The target is a DUF4376 domain-containing protein from Escherichia coli.

Target sequence: LTAGTYGSVSAFVATEAVLEAAKAAKREEINIWRDVQENMEYVMEFNGRHWDYGKKTLSRISTTRLMAENNRLPEGFAWTDGDNNVVPVTAAEIIALADATEQAMFKKGVEINTRQLQMKSEVRALQTLEEICVYRIGWPEATGE

Starting minibinder sequence: DDDFSEILEEALEILKLLFKMYKNFFKNNGDDDSETSKKRRRAFRMFFRDVVKILAELIKEAQ

Predicted starting complex, target first:
Amino acid sequence: LTAGTYGSVSAFVATEAVLEAAKAAKREEINIWRDVQENMEYVMEFNGRHWDYGKKTLSRISTTRLMAENNRLPEGFAWTDGDNNVVPVTAAEIIALADATEQAMFKKGVEINTRQLQMKSEVRALQTLEEICVYRIGWPEATGE
Amino acid sequence: DDDFSEILEEALEILKLLFKMYKNFFKNNGDDDSETSKKRRRAFRMFFRDVVKILAELIKEAQ
């Protein structure tokens, strides 16, 4: 369905309203996708190891960083890497890892926000109910871009 | 009368597209019990309700 193919003002207005409702529903799907991405755990490489990052990990390492900065880490302190290895770490190493985690979280957040805005812009430009129906939500590789 | 018939034909076409959207939505979102899938199904039901209301108003106005 496209606007302007109908013979009465009432039918034209109803068609515009249906298109807007469909776009609003697609935007809500994009919001749900965004929420999933923001709450996922990810993996980064740092100093030759894979490390998990995400909201949960950031919370835990932030407390640990504070303890490291105040020389309060227990003797033999270790952190678990992304392959589930228990890795002994110095205070300097855990502070560096916390910095890397914060940077990875910030970058991921920007990527998610940029992508969700891009998809909403593309949805806004769609002109037919069919186009809205088949619009795929996801990262560009997953949507066939 | 002719205007009423045209409006009913347009409402039918919109309903056909709604059923196509419903099929595509179900095929792509399945019966997954995840919280994400529950939110998607709720959002779709609200969208469907909104369109039905729009069509009902269009038909009332055309009488």
């Amino acid at each position: 369905l496209t606007a302007g193919t109908y013979g009465s003002v009432s039918a034209f207005v109803a068609t515009e309203a249906v298109l807007e409702a469909a776009k609003a529903a697609k935007r809500e799907e994009i919001n749900i996708w965004r929420d999933v991405q923001e709450n996922m755990e990810y993996v980064m490489e740092f100093n030759g190891r894979h490390w998990d990052y995400g909201k949960k990990t950031l919370s835990r390492i932030s407390t640990t960083r504070l303890m490291a900065e105040n020389n309060r880490l227990p003797e033999g302190f270790a952190w678990t890497d992304g392959d589930n290895n228990v890795v002994p770490v110095t205070a300097a190493e855990i502070i560096a890892l916390a910095d890397a985690t914060e940077q990875a979280m910030f970058k991921k957040g920007v990527e998610i926000n940029t992508r969700q805005l891009q998809m909403k812009s593309e949805v806004r430009a769609l002109q037919t109910l069919e186009e809205i129906c088949v619009y795929r939500i996801g990262w560009p590789e997953a949507t066939g871009e | 009368d002719d205007d009423f018939s045209e409006i009913l034909e347009e409402a039918l076409e919109i309903l056909k597209l709604l059923f196509k959207m419903y099929k595509n939505f179900f095929k792509n979102n399945g019966d997954d019990d995840s919280e994400t899938s529950k939110k998607r199904r709720r959002a779709f039901r609200m969208f469907f309700r909104d369109v039905v209301k729009i069509l009902a108003e269009l038909i009332k106005e055309a009488q």

All structures and binding outcomes described here come from computation, not from measurement.

The first variant carries F44->Y, in helix 2 of the binder. The starting design has no reliably predicted position on the target, so F44 has no contacts we can assign. Once the substitution is made, the predicted interaction is weakened. Tyrosine adds only a hydroxyl to the ring, but this variant cannot be placed reliably either, and no contact explains the cost.

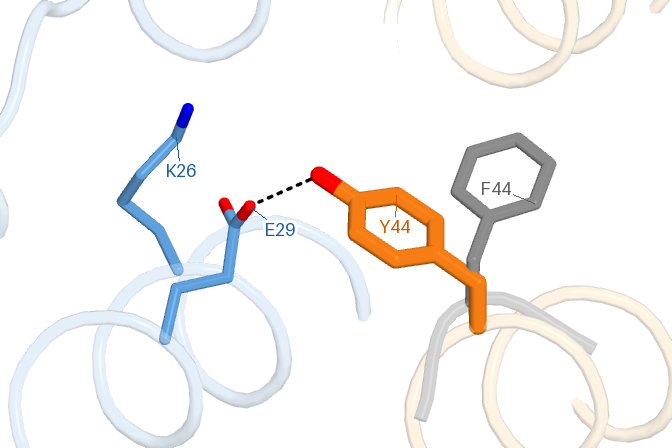
F44->Y near target K26 and E29, with the old side chain in gray, the new one in orange and target residues in blue. In every panel, a dashed line is a polar contact in that particular model; some don't hold up in repeat predictions, and the text doesn't count them.

Further along helix 2, I54->F replaces a branched aliphatic side chain, again with no assignable partner, by an aromatic ring. Predicted affinity is lower than for the starting design. The docking stays uncertain, though the ring may be too bulky for this position.

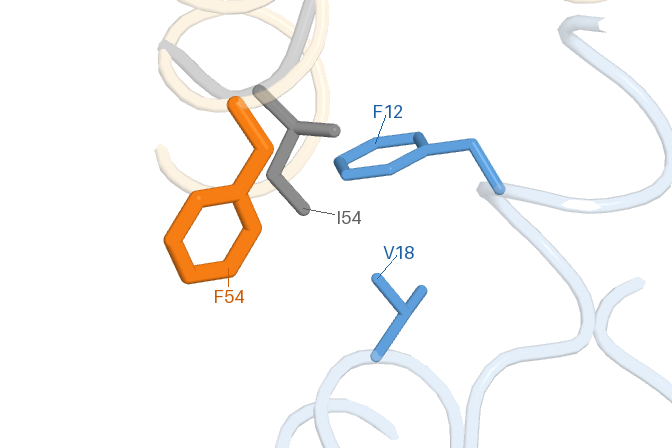
I54->F with target F12 and V18, the old binder superimposed on the new pose.

F47->D puts a short carboxylate in helix 2, in place of a phenylalanine whose contacts are unresolved. For binding to the target, the substitution is predicted to be harmful. No clear binding mode emerges. Aspartate removes hydrophobic surface and is a poor helix former, and either could contribute.

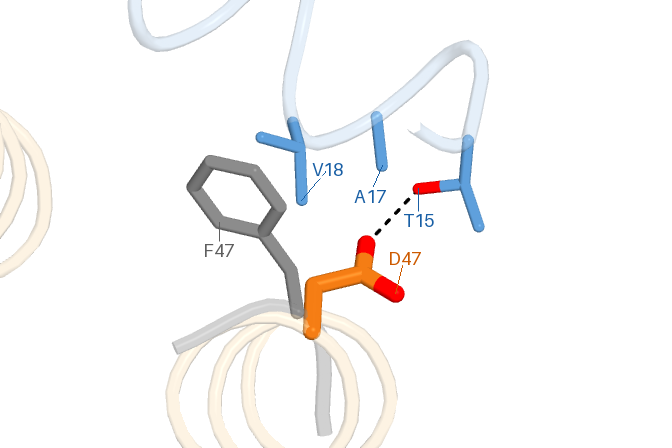
F47->D with target T15, A17 and V18, the old binder overlaid on the new pose.

In helix 1, E13->D shortens an acidic side chain that has no established target partner. The computed affinity roughly equals that of the starting design. The complex is still ill defined, and with the charge retained, one methylene seems to matter little. E13 stays.

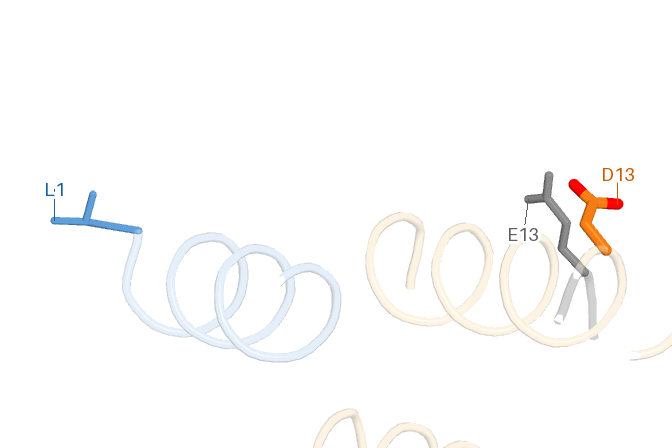
E13->D alongside target L1.

Next door, I14->L keeps the size and hydrophobicity of the side chain but moves its branch point. What I14 touches is uncertain. The prediction marks this substitution as affinity-reducing. The leucine has no trustworthy contacts to inspect, but a loss from swapping isomers suggests that shape matters here.

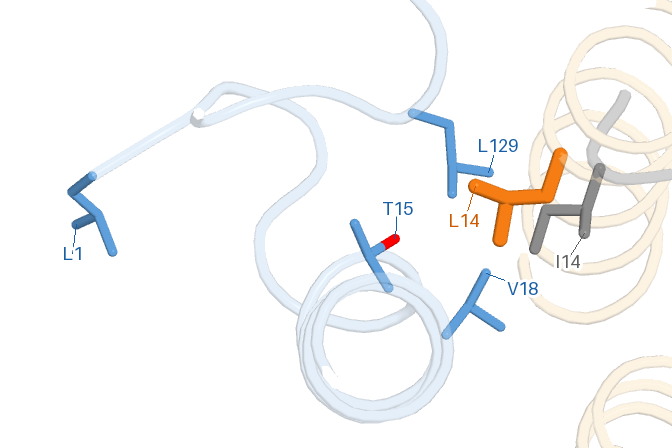
I14->L among target L1, T15, V18 and L129.

E61->D shortens a glutamate near the end of helix 2, also without a defined partner. With aspartate in place, the modelled interaction is about as strong as before. The binder still has no settled position, and the length of this acidic side chain appears unimportant. The glutamate is kept.

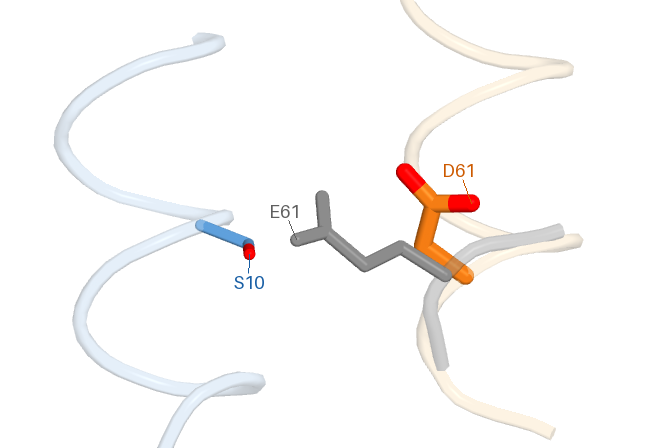
E61->D beside target S10.

I14->W gives helix 1 a large indole in place of the isoleucine, whose contacts remain unknown. Against the starting design, still the best so far, this variant has lower predicted affinity. Its placement is unreliable, but taken with leucine it suggests that neither hydrophobicity nor extra bulk makes up for the shape of isoleucine.

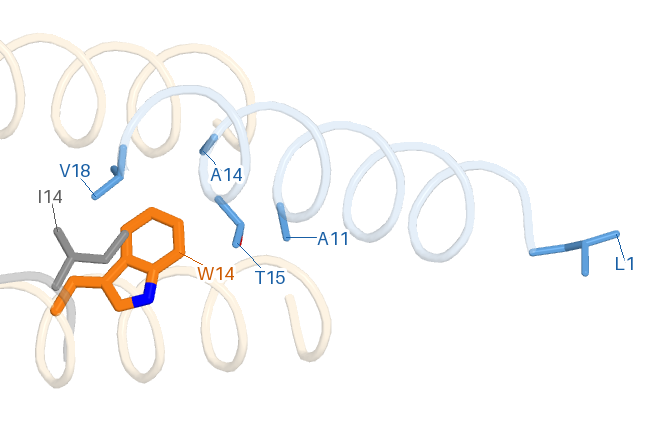
I14->W with target L1, A11, A14, T15 and V18.

F47->I exchanges the helix 2 phenylalanine, still without an assigned partner, for a beta-branched aliphatic residue. This is computed to be detrimental to binding. There is no dependable interface to examine. Since isoleucine is hydrophobic too, the position may need a reach or shape that both it and aspartate lack.

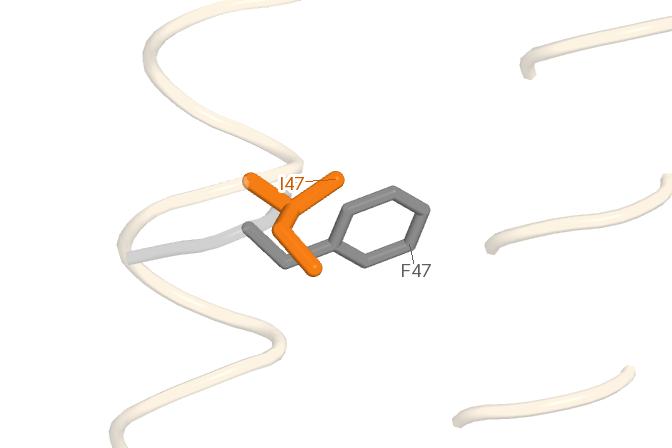
F47->I, with the old binder superimposed on the new pose and no target residue near enough to draw.

I14->R introduces a long, positively charged side chain at the helix 1 isoleucine, for which we still have no contacts. Its expected affinity trails that of the starting design. The docking remains unresolved. Arginine changes polarity as well as shape, and either may be unwelcome.

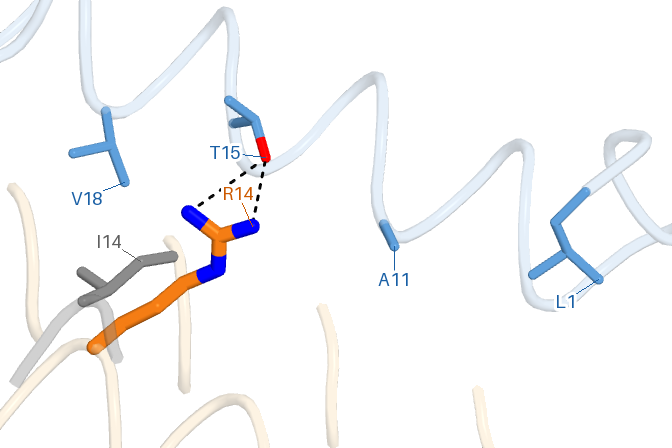
I14->R with target L1, A11, T15 and V18.

F47->M replaces the ring, its partners still undefined, with a flexible, unbranched thioether. The substitution comes out as affinity-neutral in the prediction. The binder is no more firmly placed, but the series is informative: methionine can stand in for phenylalanine where isoleucine and aspartate cannot. A long hydrophobic side chain, aromatic or not, is probably what this position needs. F47 is retained.

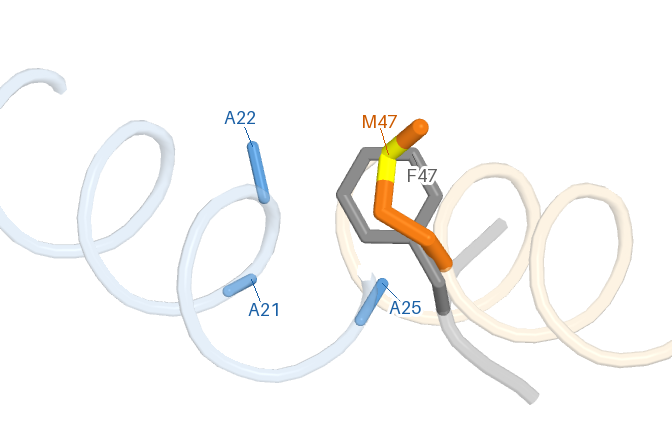
F47->M next to target A21, A22 and A25.

K39->R exchanges one basic residue for another in helix 2, where the lysine has no assignable contacts. Once it is made, the predicted interaction is strengthened, and this becomes the best design so far. The binder now has a well-defined position, with R39 forming salt bridges to target E28 and D35 and packing against target I32.

Those residues lie on successive turns of one face of a target helix, with the isoleucine between the acids. Lysine carries the same charge, so the gain probably comes from geometry. Arginine reaches further, and its broad guanidinium group can donate hydrogen bonds in several directions while the side chain rests on I32. The next variants are built on R39.

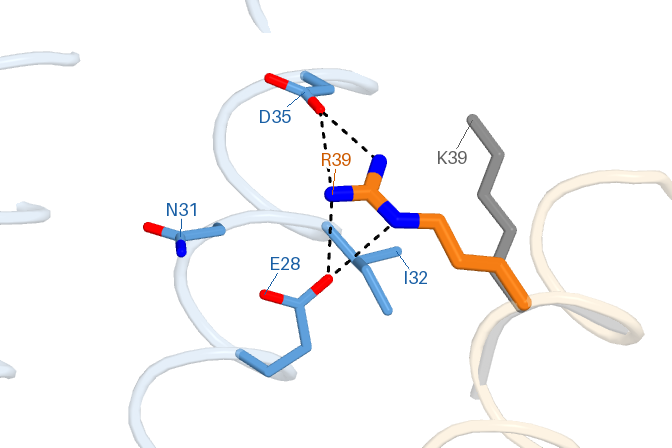
K39->R with target E28, N31, I32 and D35.

I14->V removes one carbon from the binder isoleucine, which in the arginine-bearing design packs against target V18. Predicted affinity is far lower than for the best design so far, and the binder loses its defined position. Valine keeps the beta branch but may be too short to complete the packing. With leucine, tryptophan and arginine also unfavorable, albeit in the starting design, the position seems to need both the length and the branching of isoleucine.

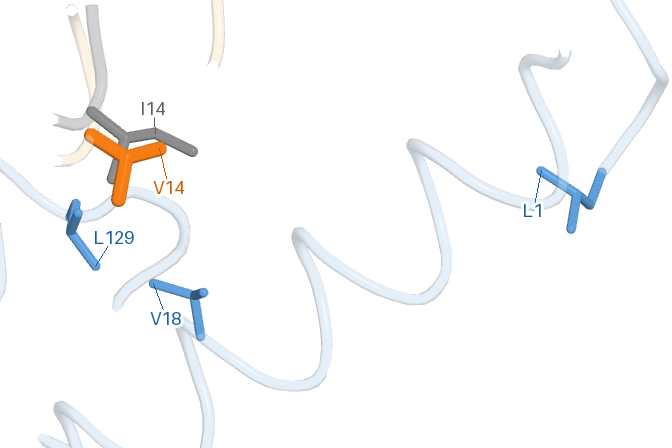
I14->V with target L1, V18 and L129.

R39->S puts a small hydroxyl side chain where the binder arginine pairs with target E28 and D35 and lies against I32. The substitution is predicted to be very harmful to binding, and the complex can no longer be modelled reliably. Serine can form hydrogen bonds, but it has no charge and is presumably too short to span the acids or cover I32.

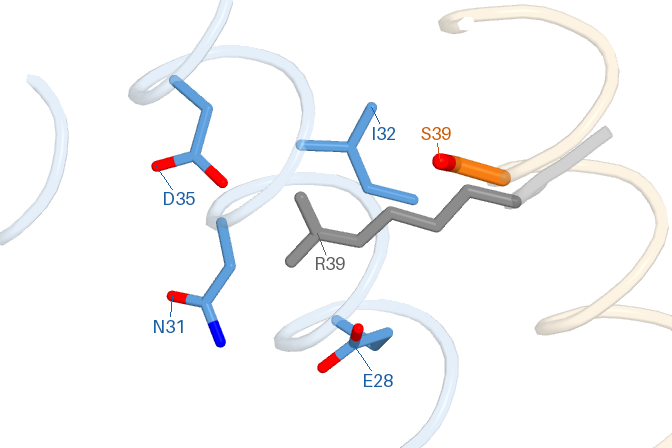
R39->S with target E28, N31, I32 and D35.

In helix 1, M21->F replaces a methionine that packs against target C133. The modelled affinity about matches that of the best design so far. The phenylalanine keeps C133 and also reaches target A22 and L129, so there appears to be room for a ring. The extra contacts bring no clear benefit, however, and M21 stays.

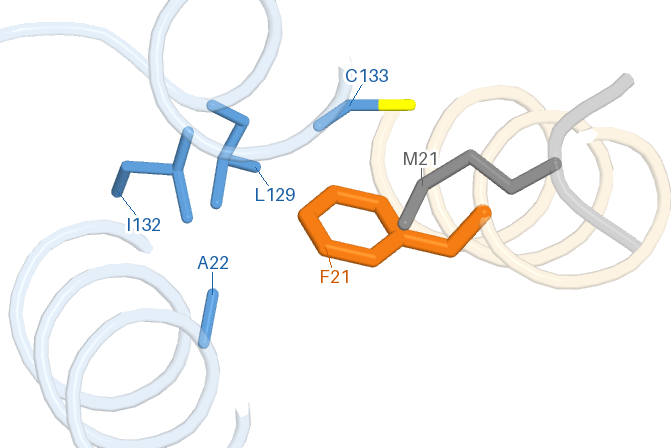
M21->F with target A22, L129, I132 and C133.

R39->A cuts back to a methyl group the arginine that engages target E28, I32 and D35. The prediction classes it as strongly affinity-reducing, and the docking again becomes uncertain. Alanine is an excellent helix former, so the similar loss with serine is unlikely to reflect helix stability alone. Together with lysine, these variants point to the arginine side chain itself as an anchor.

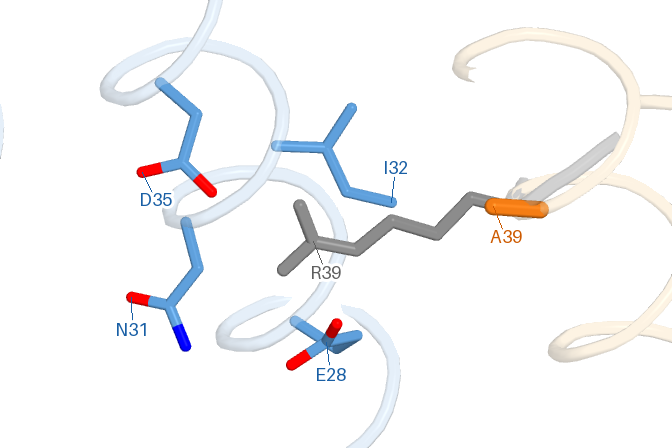
R39->A with target E28, N31, I32 and D35, the variant overlaid on the earlier design's pose.

The neighboring binder arginine makes a salt bridge with target E29 and also packs on I32, and R40->Q replaces it with a shorter, neutral amide. With this change, the predicted interaction is severely undermined, and no reliable binding mode remains. Glutamine probably gives up both the attraction to this acidic stretch of helix and some coverage of I32, and the variant does not separate those effects.

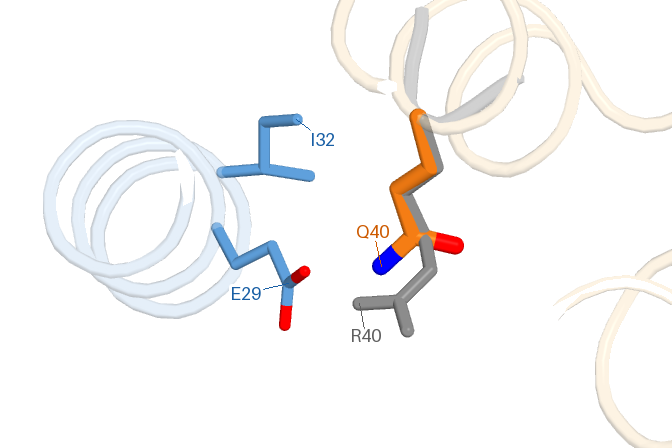
R40->Q with target E29 and I32.

E61->P places a proline near the binder's C terminus, where the glutamate only grazes target S10. Predicted affinity is similar to that of the best design so far. The proline just brushes target G7, and the surroundings rearrange. Binder F4 packs on target Y6, binder E57 forms hydrogen bonds with target S8, including a backbone-to-backbone one, and binder L58 loses its packing on S10.

Proline disrupts helices, but so near the end it may have little to disturb, and the gains and losses may cancel. The substitution is not carried forward.

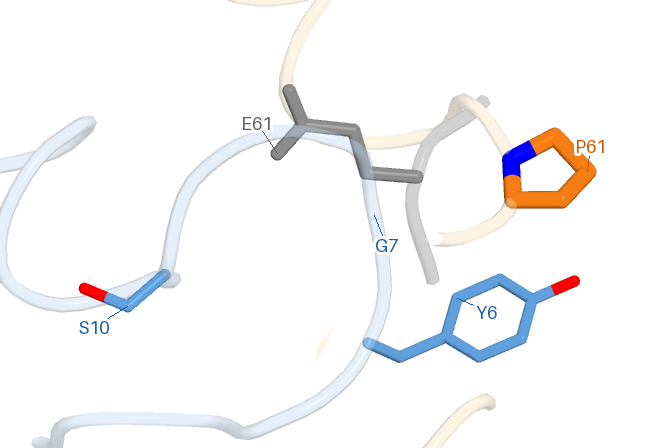
E61->P near target Y6, G7 and S10.

F25->M changes a helix 1 phenylalanine that makes only marginal contact with target E29. For binding, it is predicted to be highly beneficial, and the variant becomes the best design so far. M25 packs against E29. Elsewhere, binder I14 gains contact with target L129, while binder T36 loses its contact with target V36.

The flexible methionine probably fits along the aliphatic part of the glutamate better than a rigid ring does. The new contact at I14, some three turns away, suggests that helix 1 as a whole sits differently, so the gain need not be purely local.

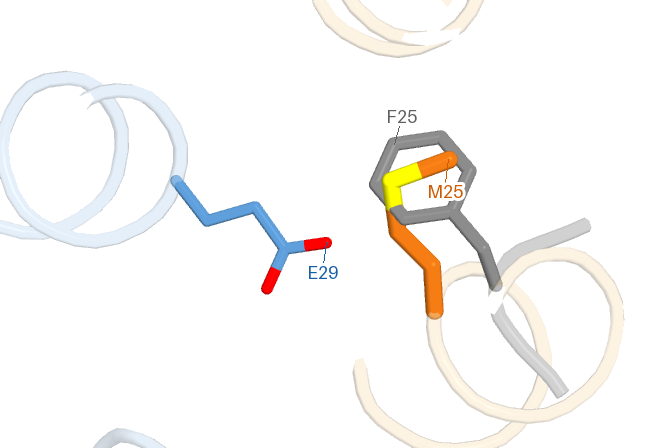
F25->M beside target E29, the old binder superimposed on the new pose.

F44->Y is now made in the design carrying R39 and M25, where F44 has no persistent contact with the target. The predicted affinity falls far short of that of the best design so far. Y44 hydrogen bonds to target E29 and packs against it, but the binder shifts. Binder T36 and A43 pick up target I32 and E28, respectively, while helix 1 loses the contacts of I14 with L129, L17 with E130 and M25 with E29.

The tyrosine seems to compete with M25 for E29, gaining a hydrogen bond at the expense of packing along helix 1. It was also unfavorable in the starting design, which lacks M25, so that competition is unlikely to be the whole explanation. F44 is kept.

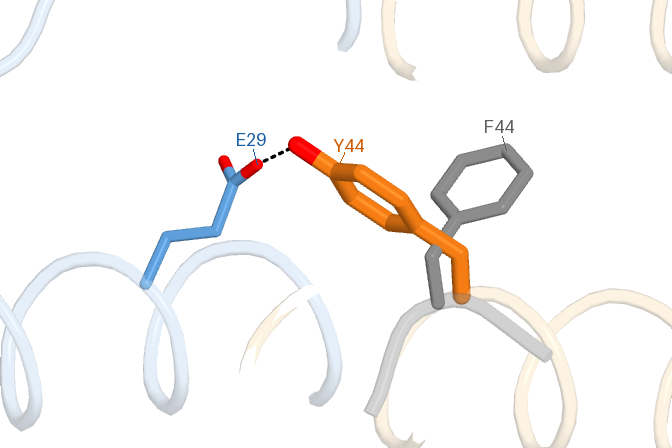
F44->Y beside target E29.

The best design overall is K39->R/F25->M, with far better predicted binding than the starting design and a confidently modelled interface.

Final sequence: DDDFSEILEEALEILKLLFKMYKNMFKNNGDDDSETSKRRRRAFRMFFRDVVKILAELIKEAQ

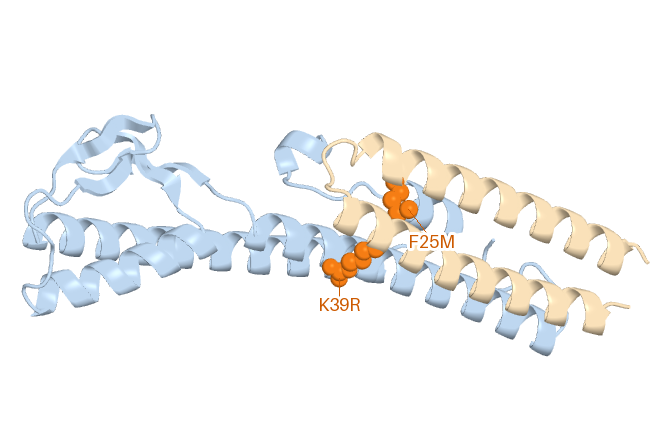
The final complex, with the target in pale blue, the binder in pale orange and the side chains that differ from the start as orange spheres.

Against this target, the predictions favor a binder that combines a basic anchor with closely fitted hydrophobic packing. The anchor is arginine at binder position 39, bridging target E28 and D35 across I32, where lysine does less well and serine or alanine is very costly. Position 40 also favors arginine over glutamine, although the final model retains only its packing on I32 and not the earlier salt bridge to E29.

On binder helix 1, the predictions favor isoleucine at 14, against target L129, and methionine over phenylalanine at 25, against E29. Position 21, on target C133, accepts either methionine or phenylalanine. On helix 2, F47 covers target A21, A22 and A25, and a long hydrophobic side chain seems to be needed there. I54 lies on target A14, A17 and V18 and is preferred to phenylalanine, though both 47 and 54 were varied only before the docking was well defined. Binder I7, L17, V51 and L58 extend the packing but were not varied. E61 hydrogen bonds to target S10 in the final model, yet it tolerated substitution in earlier designs, as did E13.

The changes to avoid, by these predictions, are trading away either arginine, reshaping I14, putting aspartate or isoleucine at 47, enlarging I54 to a ring and adding a hydroxyl to F44. An extra contact is not enough in itself, and the models favor side chains that fit while leaving both helices seated on the target.